# Mutating an antibody Fv against a Bacillaceae PRC-barrel domain-containing protein

Target sequence: MRTFSKLNGLPVYCSSSAKLIGHISNMCVSSQGSIIGLVMEGKGFFQRDRFLPIEFIDSIGENGVMIEQVEKLTSVHDLKKKYSYNTYQDLIHKSVLSKEGDKLGLLEDVYFSEQMGTIEAYELTDGFFADLTEGKKVIRPSSESLIISKDAIVIEL

Starting Fv: VH: QVQLVESGGGVAQPGRSLRLSCAASGFISGVLFSHWVRQAPGKGLEWVAGIRGGGSRKYYTDSVKGRFTISRDNSRSTLYLDINSLRAEDTAVYYCARNFLSESPIYKQLWGLGTLVTVSS VL: DIQVTQSPSSLSAFVGDRVTITCRASQGIDFSLNWYQQKPGRAPKLLISSFTRRQRGVPSRFTASGSGTHFTLTISSLQPEDFATYYCQQVDSNGLRAFGGGTKVDIK

Co-folded model of the target and the binder:
Amino acid sequence: MRTFSKLNGLPVYCSSSAKLIGHISNMCVSSQGSIIGLVMEGKGFFQRDRFLPIEFIDSIGENGVMIEQVEKLTSVHDLKKKYSYNTYQDLIHKSVLSKEGDKLGLLEDVYFSEQMGTIEAYELTDGFFADLTEGKKVIRPSSESLIISKDAIVIEL
Amino acid sequence: QVQLVESGGGVAQPGRSLRLSCAASGFISGVLFSHWVRQAPGKGLEWVAGIRGGGSRKYYTDSVKGRFTISRDNSRSTLYLDINSLRAEDTAVYYCARNFLSESPIYKQLWGLGTLVTVSS
Amino acid sequence: DIQVTQSPSSLSAFVGDRVTITCRASQGIDFSLNWYQQKPGRAPKLLISSFTRRQRGVPSRFTASGSGTHFTLTISSLQPEDFATYYCQQVDSNGLRAFGGGTKVDIK
Repeated sequence: MRTFSKLNGLPVYCSSSAKLIGHISNMCVSSQGSIIGLVMEGKGFFQRDRFLPIEFIDSIGENGVMIEQVEKLTSVHDLKKKYSYNTYQDLIHKSVLSKEGDKLGLLEDVYFSEQMGTIEAYELTDGFFADLTEGKKVIRPSSESLIISKDAIVIEL
Repeated sequence: QVQLVESGGGVAQPGRSLRLSCAASGFISGVLFSHWVRQAPGKGLEWVAGIRGGGSRKYYTDSVKGRFTISRDNSRSTLYLDINSLRAEDTAVYYCARNFLSESPIYKQLWGLGTLVTVSS
Repeated sequence: DIQVTQSPSSLSAFVGDRVTITCRASQGIDFSLNWYQQKPGRAPKLLISSFTRRQRGVPSRFTASGSGTHFTLTISSLQPEDFATYYCQQVDSNGLRAFGGGTKVDIK
């Protein structure tokens, strides 16, 4: 199982040509916790960000992401026309609440599966002195009934 | 509503080959993973093979490696399983299943109704 | 191949009973474990994905728990529509999958 922070910044290569395509910079998530795909920075200063739909990831290794079909990359602008979504960068440090309204912690990272297209677990911190001594906790939802917004993440335990 | 329909099953002799097909009843996109799962009469489920939605990476259980090939034709939304060197133990109902990136909560995973393959001399 | 072992292979229960089905792996499962329901003559239905996540439309009486090598599916109050065969499925990081042997839940 992978965390986004370990994926962030990894190079993306075309598997057939071995050419560097760009670097992972973000992840796009639907309001129901589905992973739509990854955002990739271009190689140069003037290259625009591109969107890699999750179904076109060939493999994720320790040191890079492989794709076969470079022609399947799209603009981030076109994504906004098709989906209502949040990004990992929008969600980091947000409050995570239970459906009963209990604050579970602040989002530190996500575990995800490119095979299942979902956030599998949420890595949380409580934002107090306990973070220095108690460490972080990992929470797994008990249902598909997720609500993700710019303000908060609501899960069922 | 999209449905998956398997075809290509039937009776075959040992050593022969069959091609199973799985067609979608409508347009599909956002396929993350496609599977073949088989169930011998009166037995449990056995995962057989899988293929990533947009890539060429394929996966097989050990008992079928070298004999079975999973493939697809994305332009027709059709999944295939080529079964070569058939054996008696390949007798089963073969299901296709597909995992989707879906904004609809009821379509995360779809299954076909299955197609029967019988291997007998 | 990855492999999981499921127990019991069958059980009989009354409506309203609490039922627990066990799935064990030879080594720790840290990628995913799923639970399926299958009724005779029907394709399997995914109940729970990602260890604990109930699929939409699955009643809350179905819960799953466990970690490492030991996992359970619990039906807190068995209903007439719950008489079926249940399978766990391990998914590994490479994309391989393996079903357990199944547990048939019969009416008593």

The site on this PRC-barrel domain-containing protein combined an acidic stretch (Glu55, Asp58, Glu68), a loop carrying Glu114, Gln115 and Met116, the adjoining strand through Glu120, and a loop from Arg140 to Glu144. CDR-H2 met the acidic stretch, CDR-H3 lay by Ser34, CDR-L3 hydrogen-bonded to Gln115, and CDR-L2 ran along the Arg140 loop.

All structures and binding changes here were computed, and none was measured. Binder residues carry H: or L: for heavy or light chain, numbered sequentially along each, and target residues have no prefix. Each variant was built on and compared with the template, the best design up to that point.

## L:Ser49 to Asp and L:Ser50 to Asp

This pair was predicted to bind much worse, and no reliable pose emerged. Framework residue L:Ser49 had only brushed Met116, while L:Ser50 in CDR-L2 had hydrogen-bonded to Glu120. Placing two carboxylates near that glutamate probably exchanged a hydrogen bond for charge repulsion.

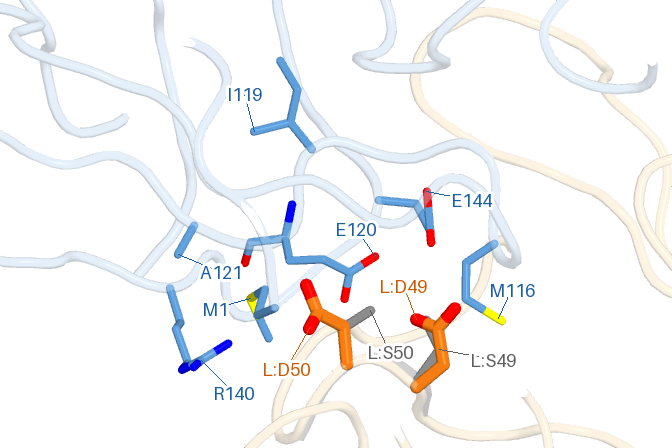
L:Ser49 to Asp and L:Ser50 to Asp are overlaid on the template's pose near Met116 and Glu120, with old side chains gray, new ones orange and target residues blue. Dashes in these pictures mark polar contacts in a single prediction; the description keeps to bonds found in a majority of the models.

## H:Glu103 to His and H:Lys108 to Thr

Predicted binding stayed about the same, so the template was retained. Neither CDR-H3 position held a steady target contact before or after. Elsewhere, H:Pro105 settled against Ser30 and Tyr83, while H:Arg52 lost its packing on Glu114 and L:Asp92 its backbone hydrogen bond to Gln115. These changes may have cancelled out.

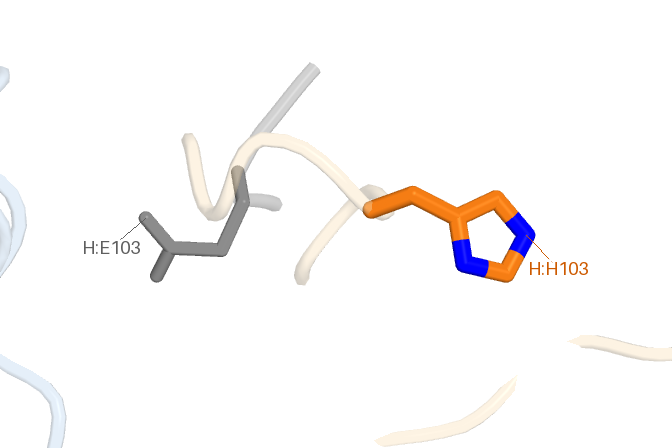
H:Glu103 to His is shown with the old binder laid onto the new pose and no target residue close enough to draw.

## H:Glu103 to Leu and L:Gly95 to Ser

The result was expected to be a weaker binder, although both side chains found partners. H:Leu103 packed on Ile36 and Tyr83, which the glutamate had not, and L:Ser95 in CDR-L3 turned a glancing contact with Gln115 into a hydrogen bond. However, the bonds from H:Arg57 to Ser59 and from the L:Asp92 backbone to Gln115 disappeared. New local contacts may not pay for disturbing existing ones.

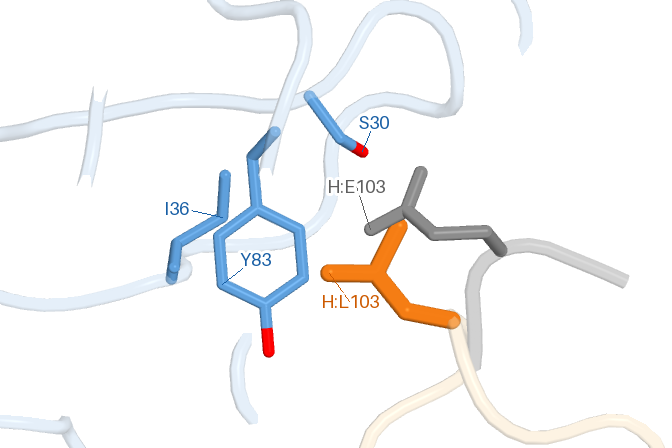
H:Glu103 to Leu is shown beside Ser30, Ile36 and Tyr83.

## H:Leu32 to Gln and H:Gly54 to Ala

Modelled binding was far worse, with no dependable placement of the Fv. H:Leu32 in CDR-H1 had packed on Glu55 and Met116, a role less suited to a polar amide. H:Gly54 in CDR-H2 had used its backbone to bond with the Glu55 backbone and with Gln69, an approach that even a methyl group might obstruct. Either mutation could have been responsible.

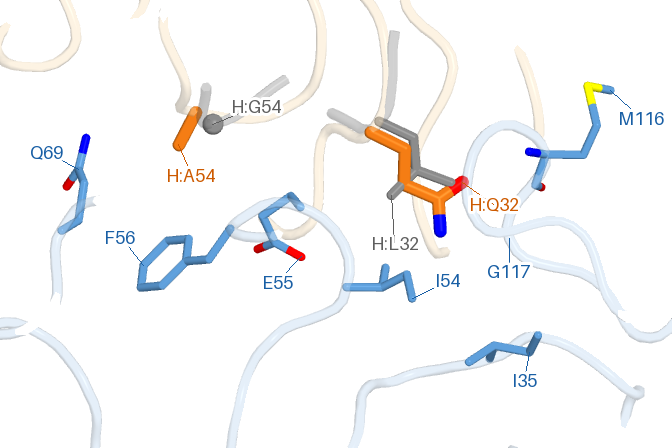
H:Leu32 to Gln and H:Gly54 to Ala appear with Ile54, Glu55, Gln69 and Met116.

## H:Gly55 to Arg and L:Asp30 to Val

This variant was expected to be a much weaker binder and gave no trustworthy pose. H:Gly55 in CDR-H2 had grazed Asp58 and Glu68, and L:Asp30 in CDR-L1 had grazed Met1. Arginine looks attractive beside two acids, but its long side chain may not have fitted. Such light contacts leave the cause unclear.

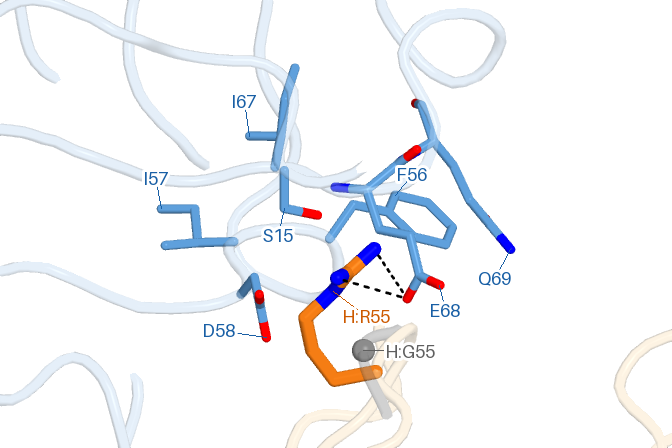
H:Gly55 to Arg is drawn near Phe56, Asp58 and Glu68.

## L:Phe51 to Asp and L:Arg53 to Phe

These CDR-L2 mutations were predicted to bind far worse, again without a credible pose. L:Phe51 had packed on Arg140, and L:Arg53 had bonded to the Ile119 backbone while lying against Ser143 and Glu144. Aspartate could in principle pair with Arg140, but it lacks the ring's broad surface, and phenylalanine has no side-chain hydrogen-bond donor. Both losses plausibly mattered.

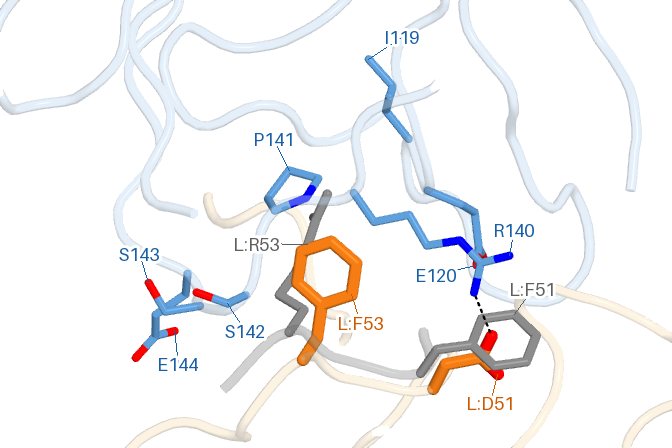
L:Phe51 to Asp and L:Arg53 to Phe are shown among Ile119, Arg140, Ser143 and Glu144.

## H:Lys108 to Met and L:Ser49 to Met

The double methionine variant was predicted to bind much worse. Neither new side chain engaged the target steadily, and the pose shifted. H:Arg52 exchanged its Glu114 salt bridge for bonds to the backbone of Glu114 and Gln115, and H:Arg57 let go of Ser59. Since threonine at H:108 had been tolerated, suspicion falls on extra bulk at L:49, though that mutation was not isolated.

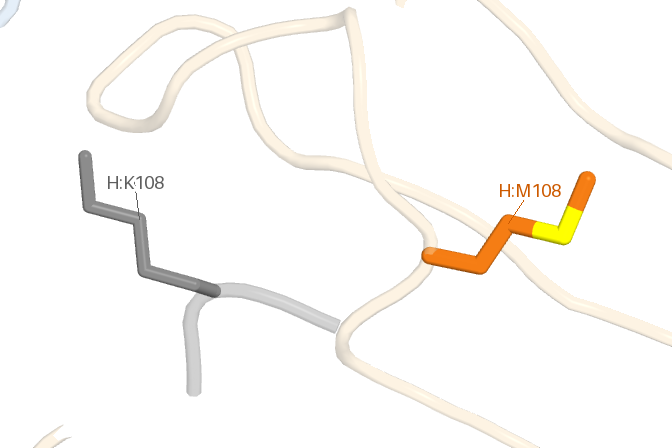
H:Lys108 to Met is shown with the old binder superposed on the new pose and no target residue within drawing range.

## H:Gly55 to Pro and L:Arg53 to Lys

Expected binding was essentially unchanged, and the template stayed. H:Pro55 packed on Phe56 and Asp58, so glycine was not indispensable there. L:Lys53 preserved the bond to the Ile119 backbone and lay along Pro141 through Glu144, suggesting that either long, positive donor suits this spot. H:Arg52 meanwhile lost its Glu114 salt bridge but reached the Ile57 backbone.

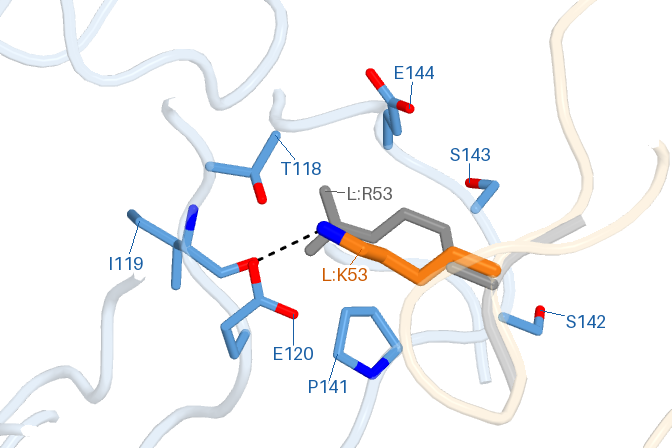
L:Arg53 to Lys is drawn with Ile119 and Pro141 through Glu144.

## H:Lys108 to Arg and L:Val91 to Tyr

This combination was predicted to bind better and became the template. L:Val91 in CDR-L3 had scarcely reached Gln115, whereas tyrosine packed on both Gln115 and Met116, although L:Phe31 lost its own Gln115 contact. H:Arg108, like the lysine, had no steady partner. The larger ring covering the target loop is the likelier explanation, but the mutations were only tested together.

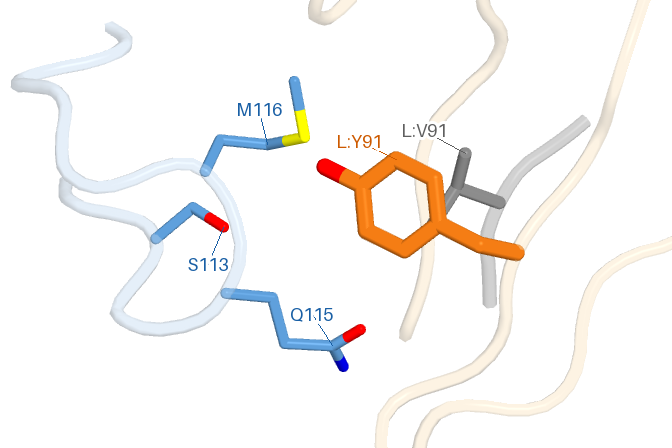
L:Val91 to Tyr is shown next to Ser113, Gln115 and Met116.

## H:Ser104 to Glu and L:Asp92 to Asn

The variant was expected to be a stronger binder, and both mutations were carried forward. Their own contacts do not explain why. H:Glu104 in CDR-H3 just reached Gln32, where serine had no steady contact, and L:Asn92 in CDR-L3 lost the backbone bond to Gln115, as did L:Ser93. The benefit may have been indirect, since L:Asp30 now bonded to the Met1 backbone and L:Phe31 packed on Arg140.

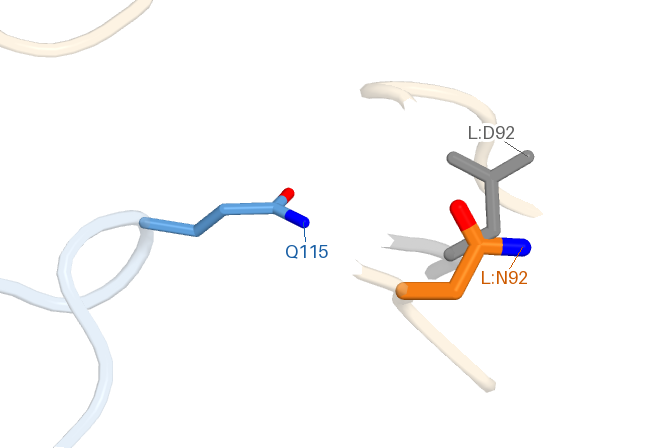
L:Asp92 to Asn appears beside Gln115.

## H:Val31 to Ile and H:Tyr107 to Trp

Predicted binding improved, making this the new template. H:Ile31 in CDR-H1 only skimmed Glu55, as valine had. In this template H:Tyr107 of CDR-H3 had packed on Ser34 and Gly117 and hydrogen-bonded to Ser34 and the Ile35 backbone. Tryptophan kept all of that and added packing on Ile54, probably because indole offers more nonpolar surface while remaining a donor. Elsewhere, H:Ser56 moved its hydrogen bonding from Glu68 to Asp58, H:Arg52 reached the Glu114 backbone, and L:Arg53 released Ile119.

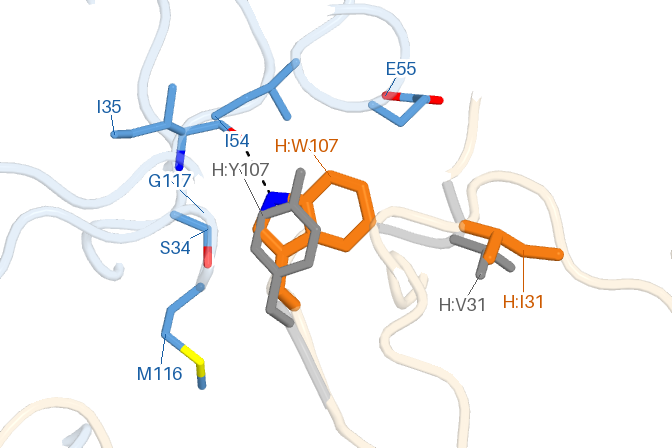
H:Val31 to Ile and H:Tyr107 to Trp are shown with Ser34, Ile35, Ile54, Glu55 and Gly117.

## H:Arg52 to Asn and H:Leu101 to Val

Shortening these side chains gave what was expected to be a far weaker binder. H:Arg52 in CDR-H2 had bonded to the backbones of Ile54, Ile57 and Glu114 and packed on Asp58, whereas asparagine made only faint contact with Ile57 and Asp58. In CDR-H3, H:Val101 lost the leucine's packing on Tyr83. Reach seems to have mattered, and new H:Trp107 contacts with Met116 and Thr118 did not compensate.

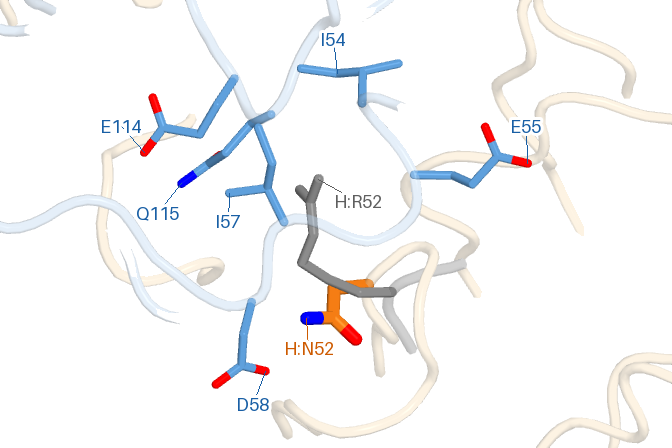
H:Arg52 to Asn is drawn among Ile54, Ile57, Asp58 and Glu114.

## H:Ser56 to His and L:Gln55 to Arg

This pair was predicted to bind worse. L:Arg55 in CDR-L2 formed a salt bridge with Glu144, which glutamine had hardly contacted. In CDR-H2, however, H:His56 packed on Glu68 and Gln69 without the serine's hydrogen bond to Asp58. H:Arg52 also lost its bonds to Ile54 and Glu114, and H:Leu32 left Met116. The bulkier histidine may have unsettled its loop, outweighing the new charge pair.

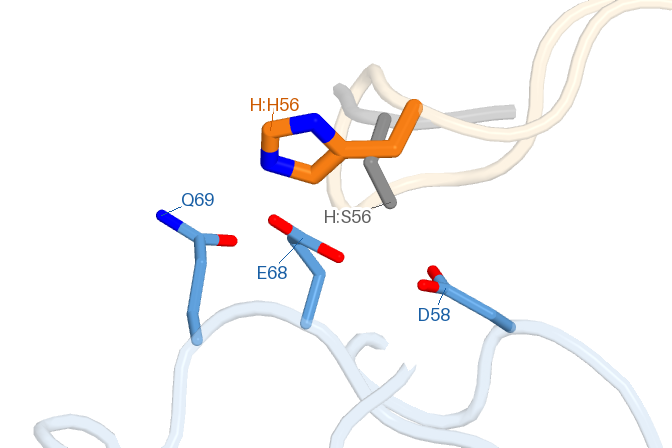
H:Ser56 to His is shown near Asp58, Glu68 and Gln69.

## H:Leu32 to Val and H:Asn99 to His

A weaker binder was expected here, so the template stood. H:Leu32 had spanned Ile54, Glu55 and Met116, but valine reached only Ile54. H:His99 in CDR-H3 packed on Met116 and bonded to its backbone, where asparagine had made little contact. Yet H:Arg52 again lost its bonds to Ile54 and Glu114, suggesting that covering Met116 from another position did not replace the leucine's role.

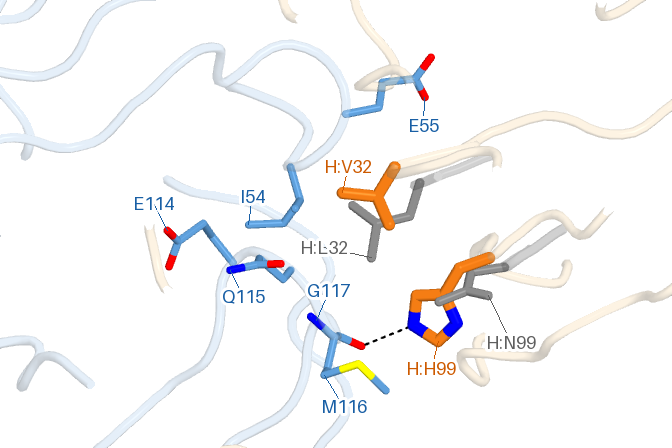
H:Leu32 to Val and H:Asn99 to His appear with Ile54, Glu55, Gln115 and Met116.

## The resulting Fv

The best design overall was: VH: QVQLVESGGGVAQPGRSLRLSCAASGFISGILFSHWVRQAPGKGLEWVAGIRGGGSRKYYTDSVKGRFTISRDNSRSTLYLDINSLRAEDTAVYYCARNFLSEEPIWRQLWGLGTLVTVSS VL: DIQVTQSPSSLSAFVGDRVTITCRASQGIDFSLNWYQQKPGRAPKLLISSFTRRQRGVPSRFTASGSGTHFTLTISSLQPEDFATYYCQQYNSNGLRAFGGGTKVDIK

It carried H:Val31 to Ile, H:Ser104 to Glu, H:Tyr107 to Trp, H:Lys108 to Arg, L:Val91 to Tyr and L:Asp92 to Asn. It was predicted to bind far better than the starting Fv, with a confidently modelled interface. In this complex H:Arg108 formed a salt bridge with Glu144 and L:Tyr91 also hydrogen-bonded to Glu120, contacts absent when those residues were introduced.

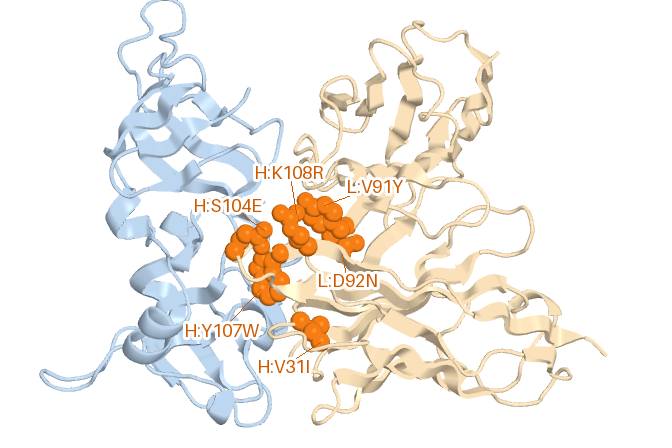
The final complex shows the target in pale blue, the binder in pale orange and side chains that differ from the start as orange spheres.

## What this target wants from a binder

The predictions favored large aromatics that can also hydrogen-bond: tryptophan at H:107 against Ser34, Ile54 and Gly117, and tyrosine at L:91 over Gln115 and Met116. They also favored keeping leucine at H:32 and H:101 for nonpolar reach, and phenylalanine at L:51 against Arg140.

Long, positive side chains suited the acids and exposed backbone. These included H:Arg52 between Ile54, Ile57 and Glu114, H:Arg57 at Asp58, H:Arg108 at Glu144, L:Arg54 at Glu156, and arginine or lysine at L:53. Close approaches favored small residues, namely H:Gly54, H:Ser56, L:Ser49 and L:Ser50.

The modelling argued against acids facing Glu120, bulk at those close approaches, and shortening H:Arg52 or the leucines. Because mutations came in pairs, each assignment remains an inference. Added contacts often accompanied worse predicted binding when established ones were lost, especially around CDR-H2.